The target was an isochorismatase from Ruminococcus, and the site on it was made almost entirely of loops.

Target sequence: MRFLLIIDMQEDYTGENRNRKRFPYDIEPLIDNVNNRIDSYSREHIVYIKNQFFWESPKREKSLSKGMNVVSDQIFTKRNNNSFKNIEFASFLREKNVTELEIIGIDGNYCVKATAIAASKAGYEVFLNENCIGIADTKKFRKSKMKMKRIGVRFL

The starting design was a 68-residue helical minibinder: GASAFEASGSIEPREQLRFFADEARFRWRRYNREHGTRLSFREYARRNFKNAAPFTPDQLADMLLRLL

Computed backbone of the complex, before any changes:
């Protein structure tokens, strides 16, 4: 059973007032591509991951990206690049008998990469859809992609 | 530096710590602009950072500033 895992698609990183030097994504096409993938899955097979930096107050609710379809309430928050550091998320995947993960979102060199590597090491078959991944440093991503391929991550 | 953040139990690689510090500074400057305030980075941190043992928001702000 394949789940769609949507990483860090939140206003902090996609909104109009974001730090564009650090989050220079072409937002409209990214959101459109993400929405197309969301439409391809049953809502119960879609998981959203929000990120909070280690210094951020937990009292500050993080808004998912404006314009992205939010079709499930399967939403987890992480404070590490690796989503599997959230034990509740890791347990949820096991309880749902998940075997495959398509991972999309931002950033391809950081949270997406760390989560993809961790998922592969945990025994999931991992698929990345590059059209649905925000990549701030495309030169660095060529190396990240090779590392992920060597670990067994597949690119669609 | 990076070793002190590692001791806090929420440590990322040193390169990522610099990224986090830059983002915190950006949000601080944006906060002041949007609210018409003139908070120091520490005052901003007291309002917006968690109390992350063993460090207070003031101590976290100081550590982040040293990375910038």
């Amino acid at each position: 059973m394949r789940f769609l895992l949507i990483i860090d698609m939140q206003e902090d990183y996609t909104g109009e007032n974001r730090n564009r030097k650090r989050f220079p994504y072409d937002i409209e096409p990214l959101i459109d591509n993400v929405n197309n993938r969301i439409d391809s899955y049953s809502r119960e097979h879609i998981v959203y991951i929000k990120n909070q930096f280690f210094w951020e107050s937990p009292k500050r609710e993080k808004s998912l990206s404006k314009g992205m379809n939010v079709v499930s309430d399967q939403i987890f928050t992480k404070r590490n690049n690796n989503s599997f550091k959230n034990i509740e998320f890791a347990s949820f995947l096991r309880e749902k008998n998940v075997t495959e993960l398509e991972i999309i979102g931002i950033d391809g060199n950081y949270c997406v990469k760390a989560t993809a590597i961790a998922a592969s090491k945990a025994g999931y078959e991992v698929f990345l859809n590059e059209n649905c991944i925000g990549i701030a440093d495309t030169k660095k991503f060529r190396k990240s992609k090779m590392k992920m391929k060597r670990i067994g991550v597949r690119f669609l | 530096g990076a070793s002190a953040f590692e001791a806090s139990g929420s440590i990322e690689p040193r390169e990522q710590l610099r990224f986090f510090a830059d983002e915190a500074r950006f949000r601080w400057r944006r906060y002041n602009r949007e609210h018409g305030t003139r908070l120091s980075f520490r005052e901003y941190a007291r309002r917006n950072f968690k109390n992350a043992a063993p460090f207070t928001p003031d101590q976290l702000a100081d550590m982040l500033l040293r990375l910038l």

The site centered on the target's aromatic run of Phe53, Phe54 and Trp55, with polar and charged residues around it. The binder met it mainly through helix 2. Every structure and binding effect described here was predicted by a model, and none was measured. Each mutant was made from and compared with the parent sequence, meaning the best design up to that point, and its changes were kept only where stated.

## Mutant 1

Ser8Leu and Asn51Asp together were predicted to boost binding greatly. Neither original residue had a steady contact with the target. In helix 1, the new leucine rested against target Phe54, while the loop aspartate formed a salt bridge with target Lys59. The binder also shifted, its Glu12 reaching target Asn81 and its Phe5 leaving target Phe54. Covering an aromatic ring and pairing opposite charges may each have helped. This mutant became the parent sequence.

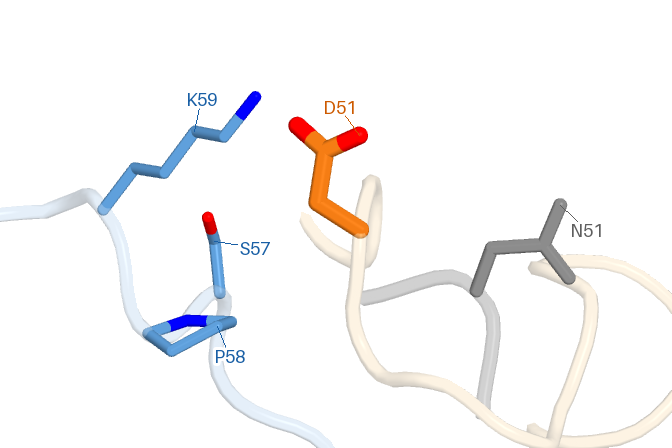
Asn51Asp beside target Ser57, Pro58 and Lys59, with the old side chain in gray, the new one in orange and the target's residues in blue. Each close-up shows one of several predicted models, with close polar atoms joined by dashes; the text counts only contacts that most of the models share.

## Mutant 2

The calculation strongly disfavored Met63Ile with Leu64Glu, both in helix 4. Leu64 had lain against target Phe54 and Trp55, and Met63 had grazed Phe54, but neither replacement held a steady contact. A charged glutamate probably made a poor substitute for leucine next to these rings.

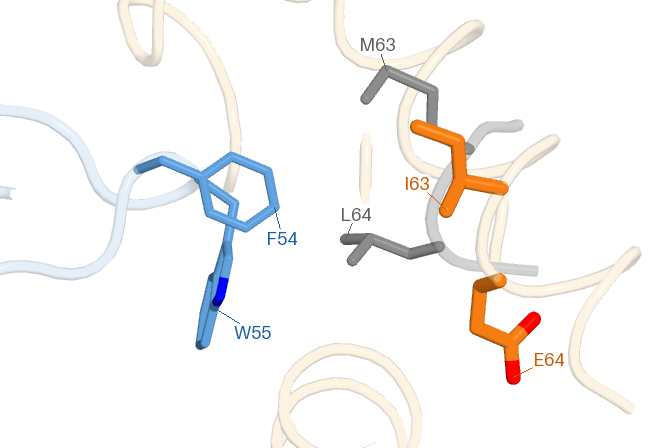
Leu64Glu and Met63Ile, with target Phe54 and Trp55.

## Mutant 3

Glu12Asp with Asp22Arg was expected to reduce affinity. Shortening the binder's loop residue 12 removed its hydrogen bonding to target Asn81. In helix 2, Asp22 had formed a salt bridge with target Arg22, and the new arginine instead set one positive charge beside another, a plausible source of repulsion.

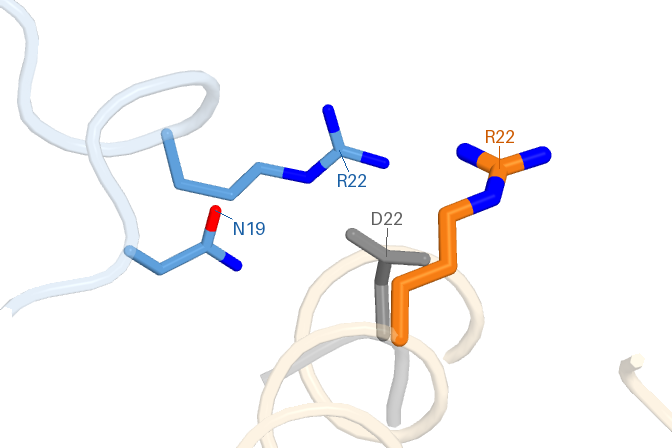
Asp22Arg near target Asn19 and Arg22.

## Mutant 4

With Glu23Lys and Phe26Lys in helix 2, the design was far less likely to bind, by the model, and could not be placed reliably. Glu23 had hydrogen-bonded to target Asn19 and lain against target Phe53 and Trp55, while Phe26 had covered target Arg18 and Asn19. The lysines may have cost that fit while adding positive charge near the target's arginines.

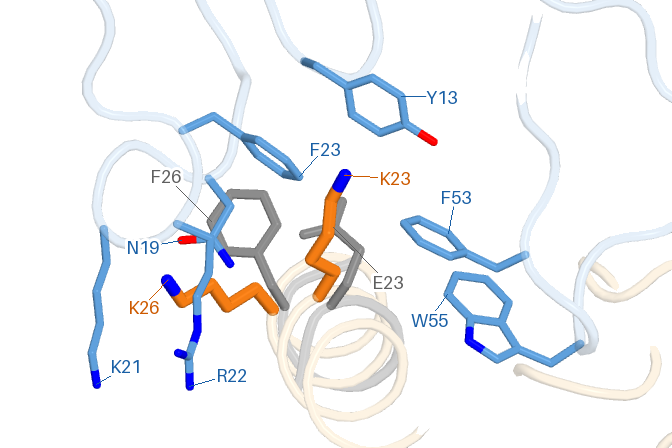
Glu23Lys and Phe26Lys laid onto the parent's pose, with target residues including Asn19, Arg22, Phe53 and Trp55.

## Mutant 5

Ala24Phe and Arg30Gln, both in helix 2, were predicted to diminish binding sharply. Yet position 24 still touched target Trp55, and the glutamine kept the hydrogen bond to the backbone of target Asn17, so the local contacts did not explain the drop. Elsewhere, binder Leu17 lost target Phe54 and binder Glu12 traded target Asn81 for Lys113, perhaps because the bulkier residue 24 disturbed the helix's seating.

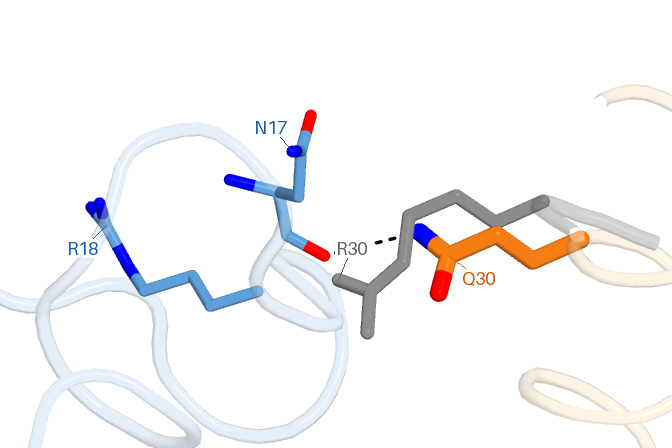
Arg30Gln alongside target Asn17 and Arg18.

## Mutant 6

A large loss of affinity was expected from Asp22Val with Ala24Pro. The model found no dependable arrangement for the complex. Valine could not continue the salt bridge to target Arg22, and proline, which lacks a backbone amide hydrogen, may have distorted helix 2 where alanine had met target Trp55.

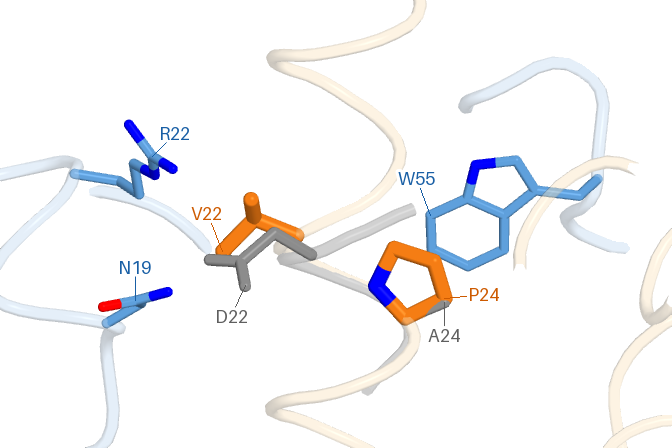
Asp22Val and Ala24Pro, with target Asn19, Arg22 and Trp55.

## Mutant 7

Asp22Glu with Arg30Asn was heavily disfavored by the calculation, which left the binder's placement uncertain. Glutamate kept the charge that had paired with target Arg22 but lengthened the side chain. Asparagine may have been too short to reach the backbone of target Asn17, as arginine and glutamine had. Either of these helix 2 changes could have been responsible.

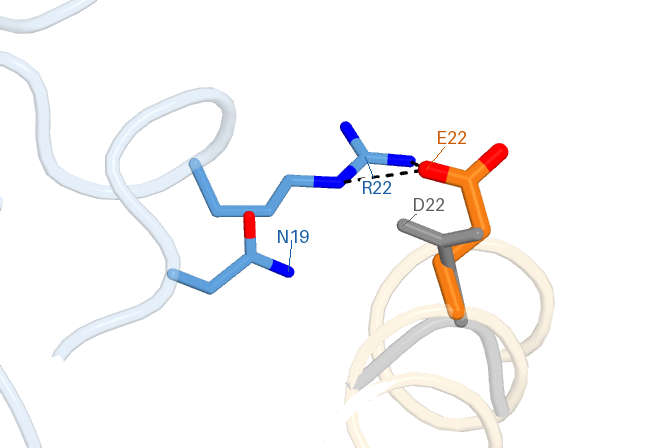
Asp22Glu next to target Asn19 and Arg22.

## Mutant 8

Phe26Leu in helix 2 and Leu60Phe in helix 4 made binding much less likely in the model. No trustworthy pose emerged. In the parent sequence, Phe26 had leaned on target Arg18 and Asn19, and Leu60 on target Phe54 and Trp55. Both replacements were hydrophobic, suggesting that size and shape mattered at one position or both.

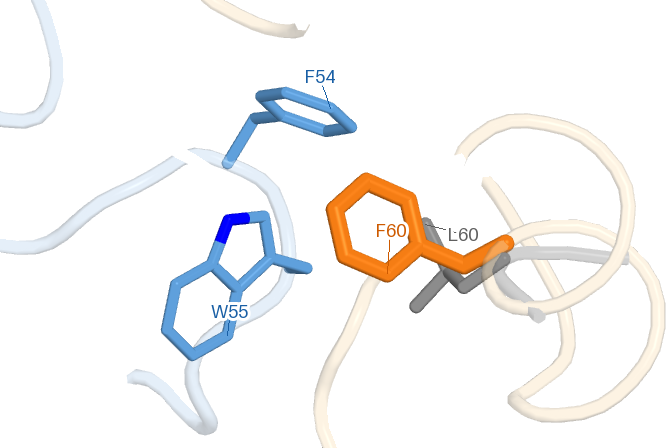
Leu60Phe superimposed on the parent's pose, with target Phe54 and Trp55.

## Mutant 9

Arg27Asp with Met63Trp was expected to reduce affinity severely. From helix 2, Arg27 had formed salt bridges with target Asp12 and Glu56 and rested on target Trp55. The aspartate paired with target Arg60 instead, and the binder shifted, possibly repelled by the acidic pair. The tryptophan in helix 4 found no steady partner.

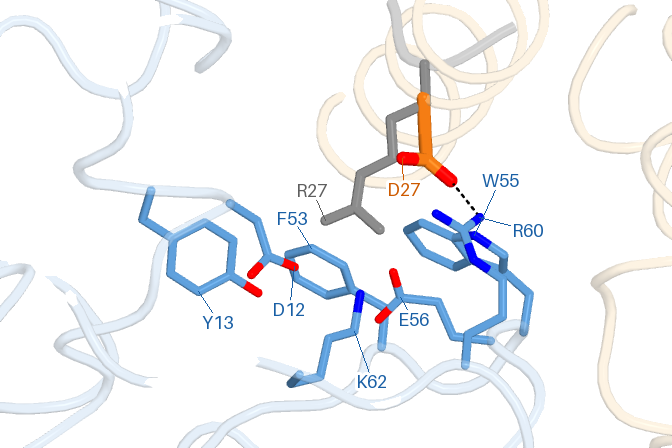
Arg27Asp among target residues including Asp12, Trp55, Glu56 and Arg60.

## Mutant 10

Combining Leu8Asp and Glu23Tyr was predicted to diminish binding greatly, and the model could not settle on a pose. Aspartate put a charge where helix 1 had offered leucine to target Phe54. Tyrosine brought a large ring to the helix 2 position beside target Asn19, Phe53 and Trp55. Lost hydrophobic contact and crowding were both plausible causes.

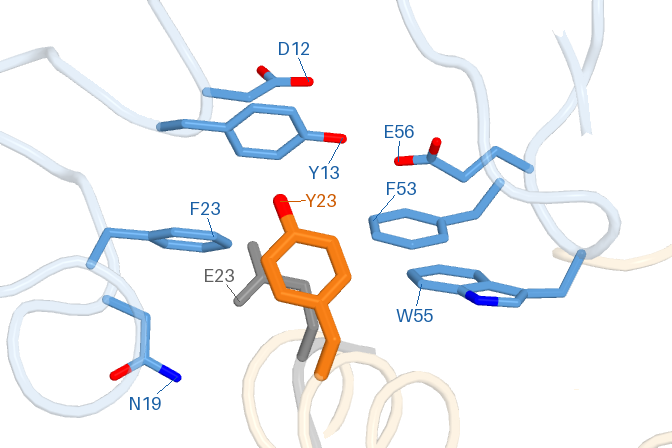
Glu23Tyr with nearby target residues, including Asn19, Phe53 and Trp55.

## Mutant 11

The calculation ranked Arg27Lys with Leu64Trp far below the parent sequence. Lysine preserved the salt bridges to target Asp12 and Glu56 but lost arginine's contact with target Trp55. In helix 4, tryptophan failed to take over leucine's packing against target Phe54 and Trp55. Other binder residues gained contact with those rings, but apparently neither this nor the retained charge compensated.

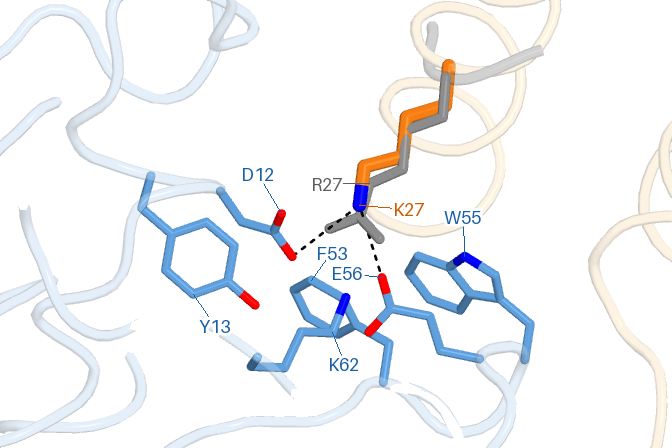
Arg27Lys amid target residues including Asp12, Trp55 and Glu56.

## Mutant 12

Arg27His and Phe49Met left the design much less likely to bind, by the model. Histidine, shorter than arginine and usually neutral, made no lasting contact with the target, whereas the loop methionine still touched target Trp55. Losing the salt bridges to target Asp12 and Glu56 seemed the likelier cause, though the changes were not tested separately.

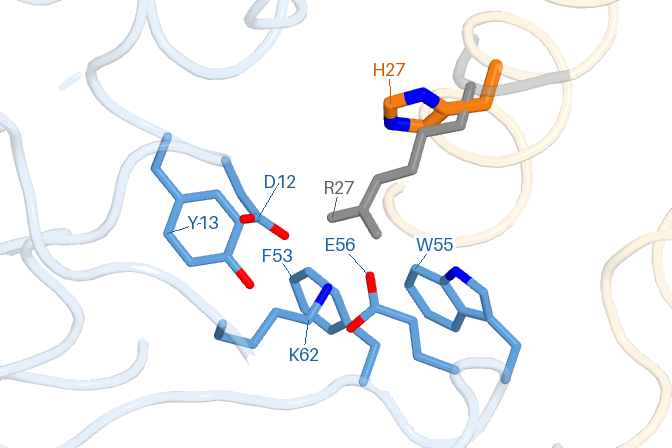
Arg27His with target residues including Asp12, Trp55, Glu56 and Lys62.

## Mutant 13

For Gln16Trp with Glu23Met, both in helix 2, the expected fall in affinity was steep. The complex could not be modelled with confidence. Gln16 had hydrogen-bonded to target Asn81 and touched target Tyr110, and Glu23 had hydrogen-bonded to target Asn19. Largely nonpolar replacements may have suited these polar partners poorly.

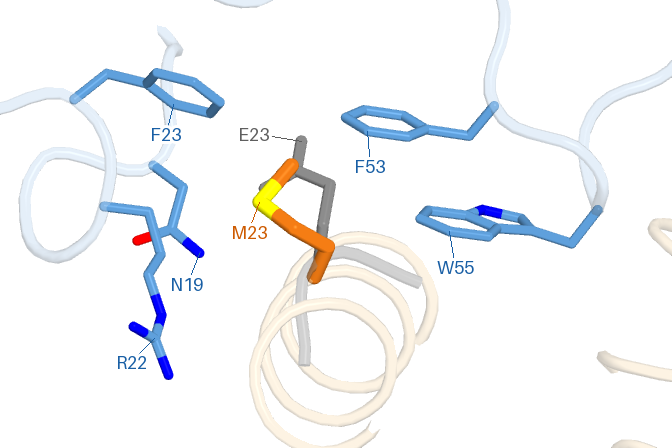
Glu23Met near target Asn19, Arg22, Phe23, Phe53 and Trp55.

## Mutant 14

Glu12Phe with Phe20Ser was expected to enhance affinity. The loop phenylalanine gave up glutamate's hydrogen bonding to target Asn81 and settled against target Phe54 and Asn80. In helix 2, serine lost the contact with target Phe54 but still touched target Phe53 and kept the backbone hydrogen bond to target Trp55. Binder Glu15 also gained a hydrogen bond to target Tyr110, while binder Glu23 lost its bond to target Asn19.

The new ring may have taken over the covering of target Phe54 while the smaller serine eased the fit, but neither change could be credited alone. Both passed into the parent sequence.

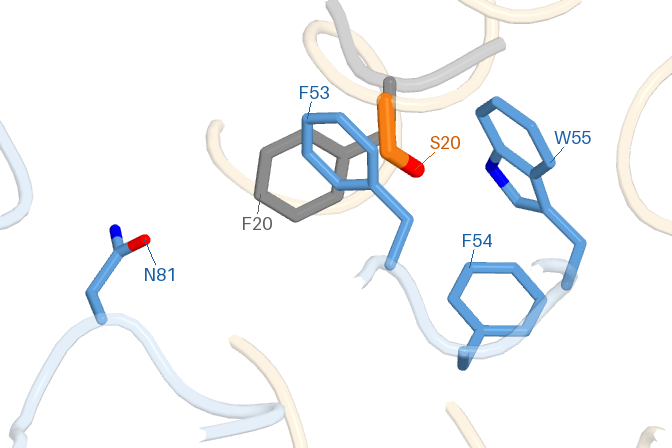
Phe20Ser beside target Phe53, Phe54, Trp55 and Asn81.

## Mutant 15

The loop changes Phe49Tyr and Asp51Lys were disfavored by the calculation. Tyrosine stayed against target Trp55, but lysine lost the salt bridge to target Lys59 and only brushed that residue and its neighbors Ser57 and Pro58. The charge reversal was the more probable cause.

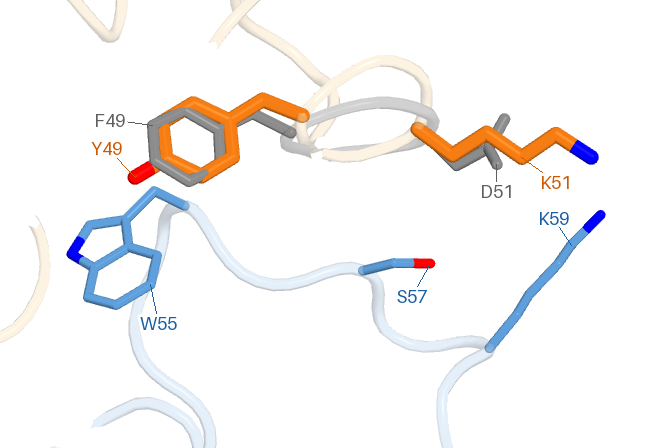
Asp51Lys and Phe49Tyr, with target Trp55, Ser57 and Lys59.

## Mutant 16

Leu17Gln with Asp51Trp was predicted to diminish binding by a wide margin. In helix 2, the polar glutamine lost leucine's contact with target Phe54. The loop tryptophan gave up the salt bridge to target Lys59 and merely skimmed target Ser57 and Pro58, while binder Ala52 came away from target Trp55. The hydrophobic and electrostatic losses may have added up.

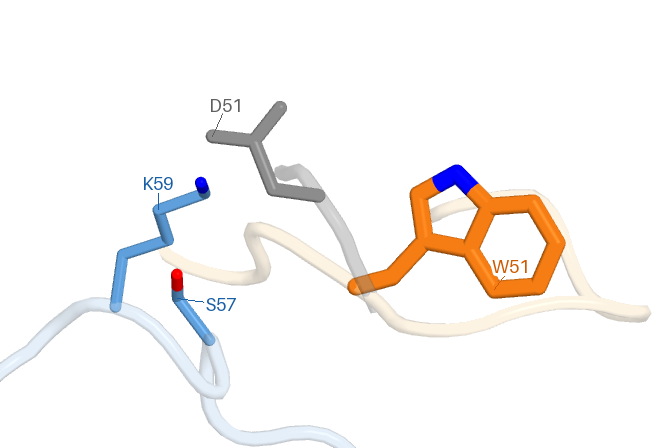
Asp51Trp next to target Ser57 and Lys59.

## What the target wants

The best design overall was mutant 14, carrying Ser8Leu, Glu12Phe, Phe20Ser and Asn51Asp. The calculation strongly favored it over the start and predicted its interface with confidence.

Final sequence: GASAFEALGSIFPREQLRFSADEARFRWRRYNREHGTRLSFREYARRNFKDAAPFTPDQLADMLLRLL

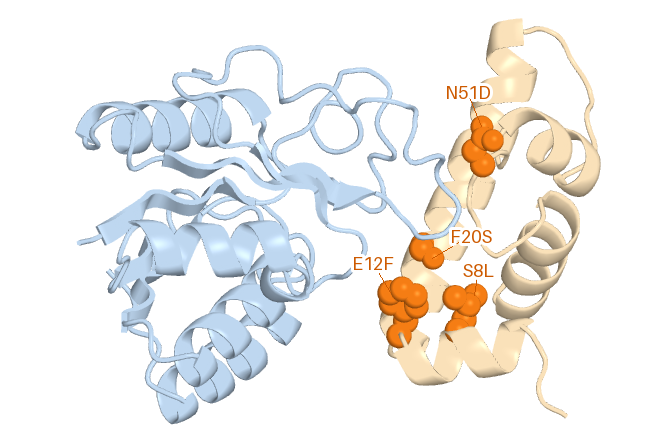
The whole final complex, with the target in pale blue, the binder in pale orange and the side chains that differ from the start as orange spheres.

The predictions favored hydrophobic cover for the target's aromatic run. Binder Leu8, Phe12 and Leu17 met target Phe54, binder Ala24, Phe49 and Ala52 met target Trp55, and binder Leu60 and Leu64 spanned both rings. Binder Phe19, Glu23 and the small Ser20 lay against target Phe53, with binder Phe26 over target Arg18 and Asn19.

Around that core, they favored complementary charges: binder Arg27 for target Asp12 and Glu56, and binder Glu15, Asp22 and Asp51 for target Lys140, Arg22 and Lys59, respectively. Binder Gln16 and Arg30 supplied hydrogen bonds to target Asn81 and the backbone of target Asn17.

Disfavored designs included those with charge reversals at binder positions 22, 23, 27 or 51, polar residues at 8, 17 or 64, proline at 24, or aromatic bulk at 24, 60 or 64. Even conservative pairs fared poorly, as did every mutant that replaced binder Glu23 or Arg27. Because all changes came in pairs, the preference at any single position remained an inference.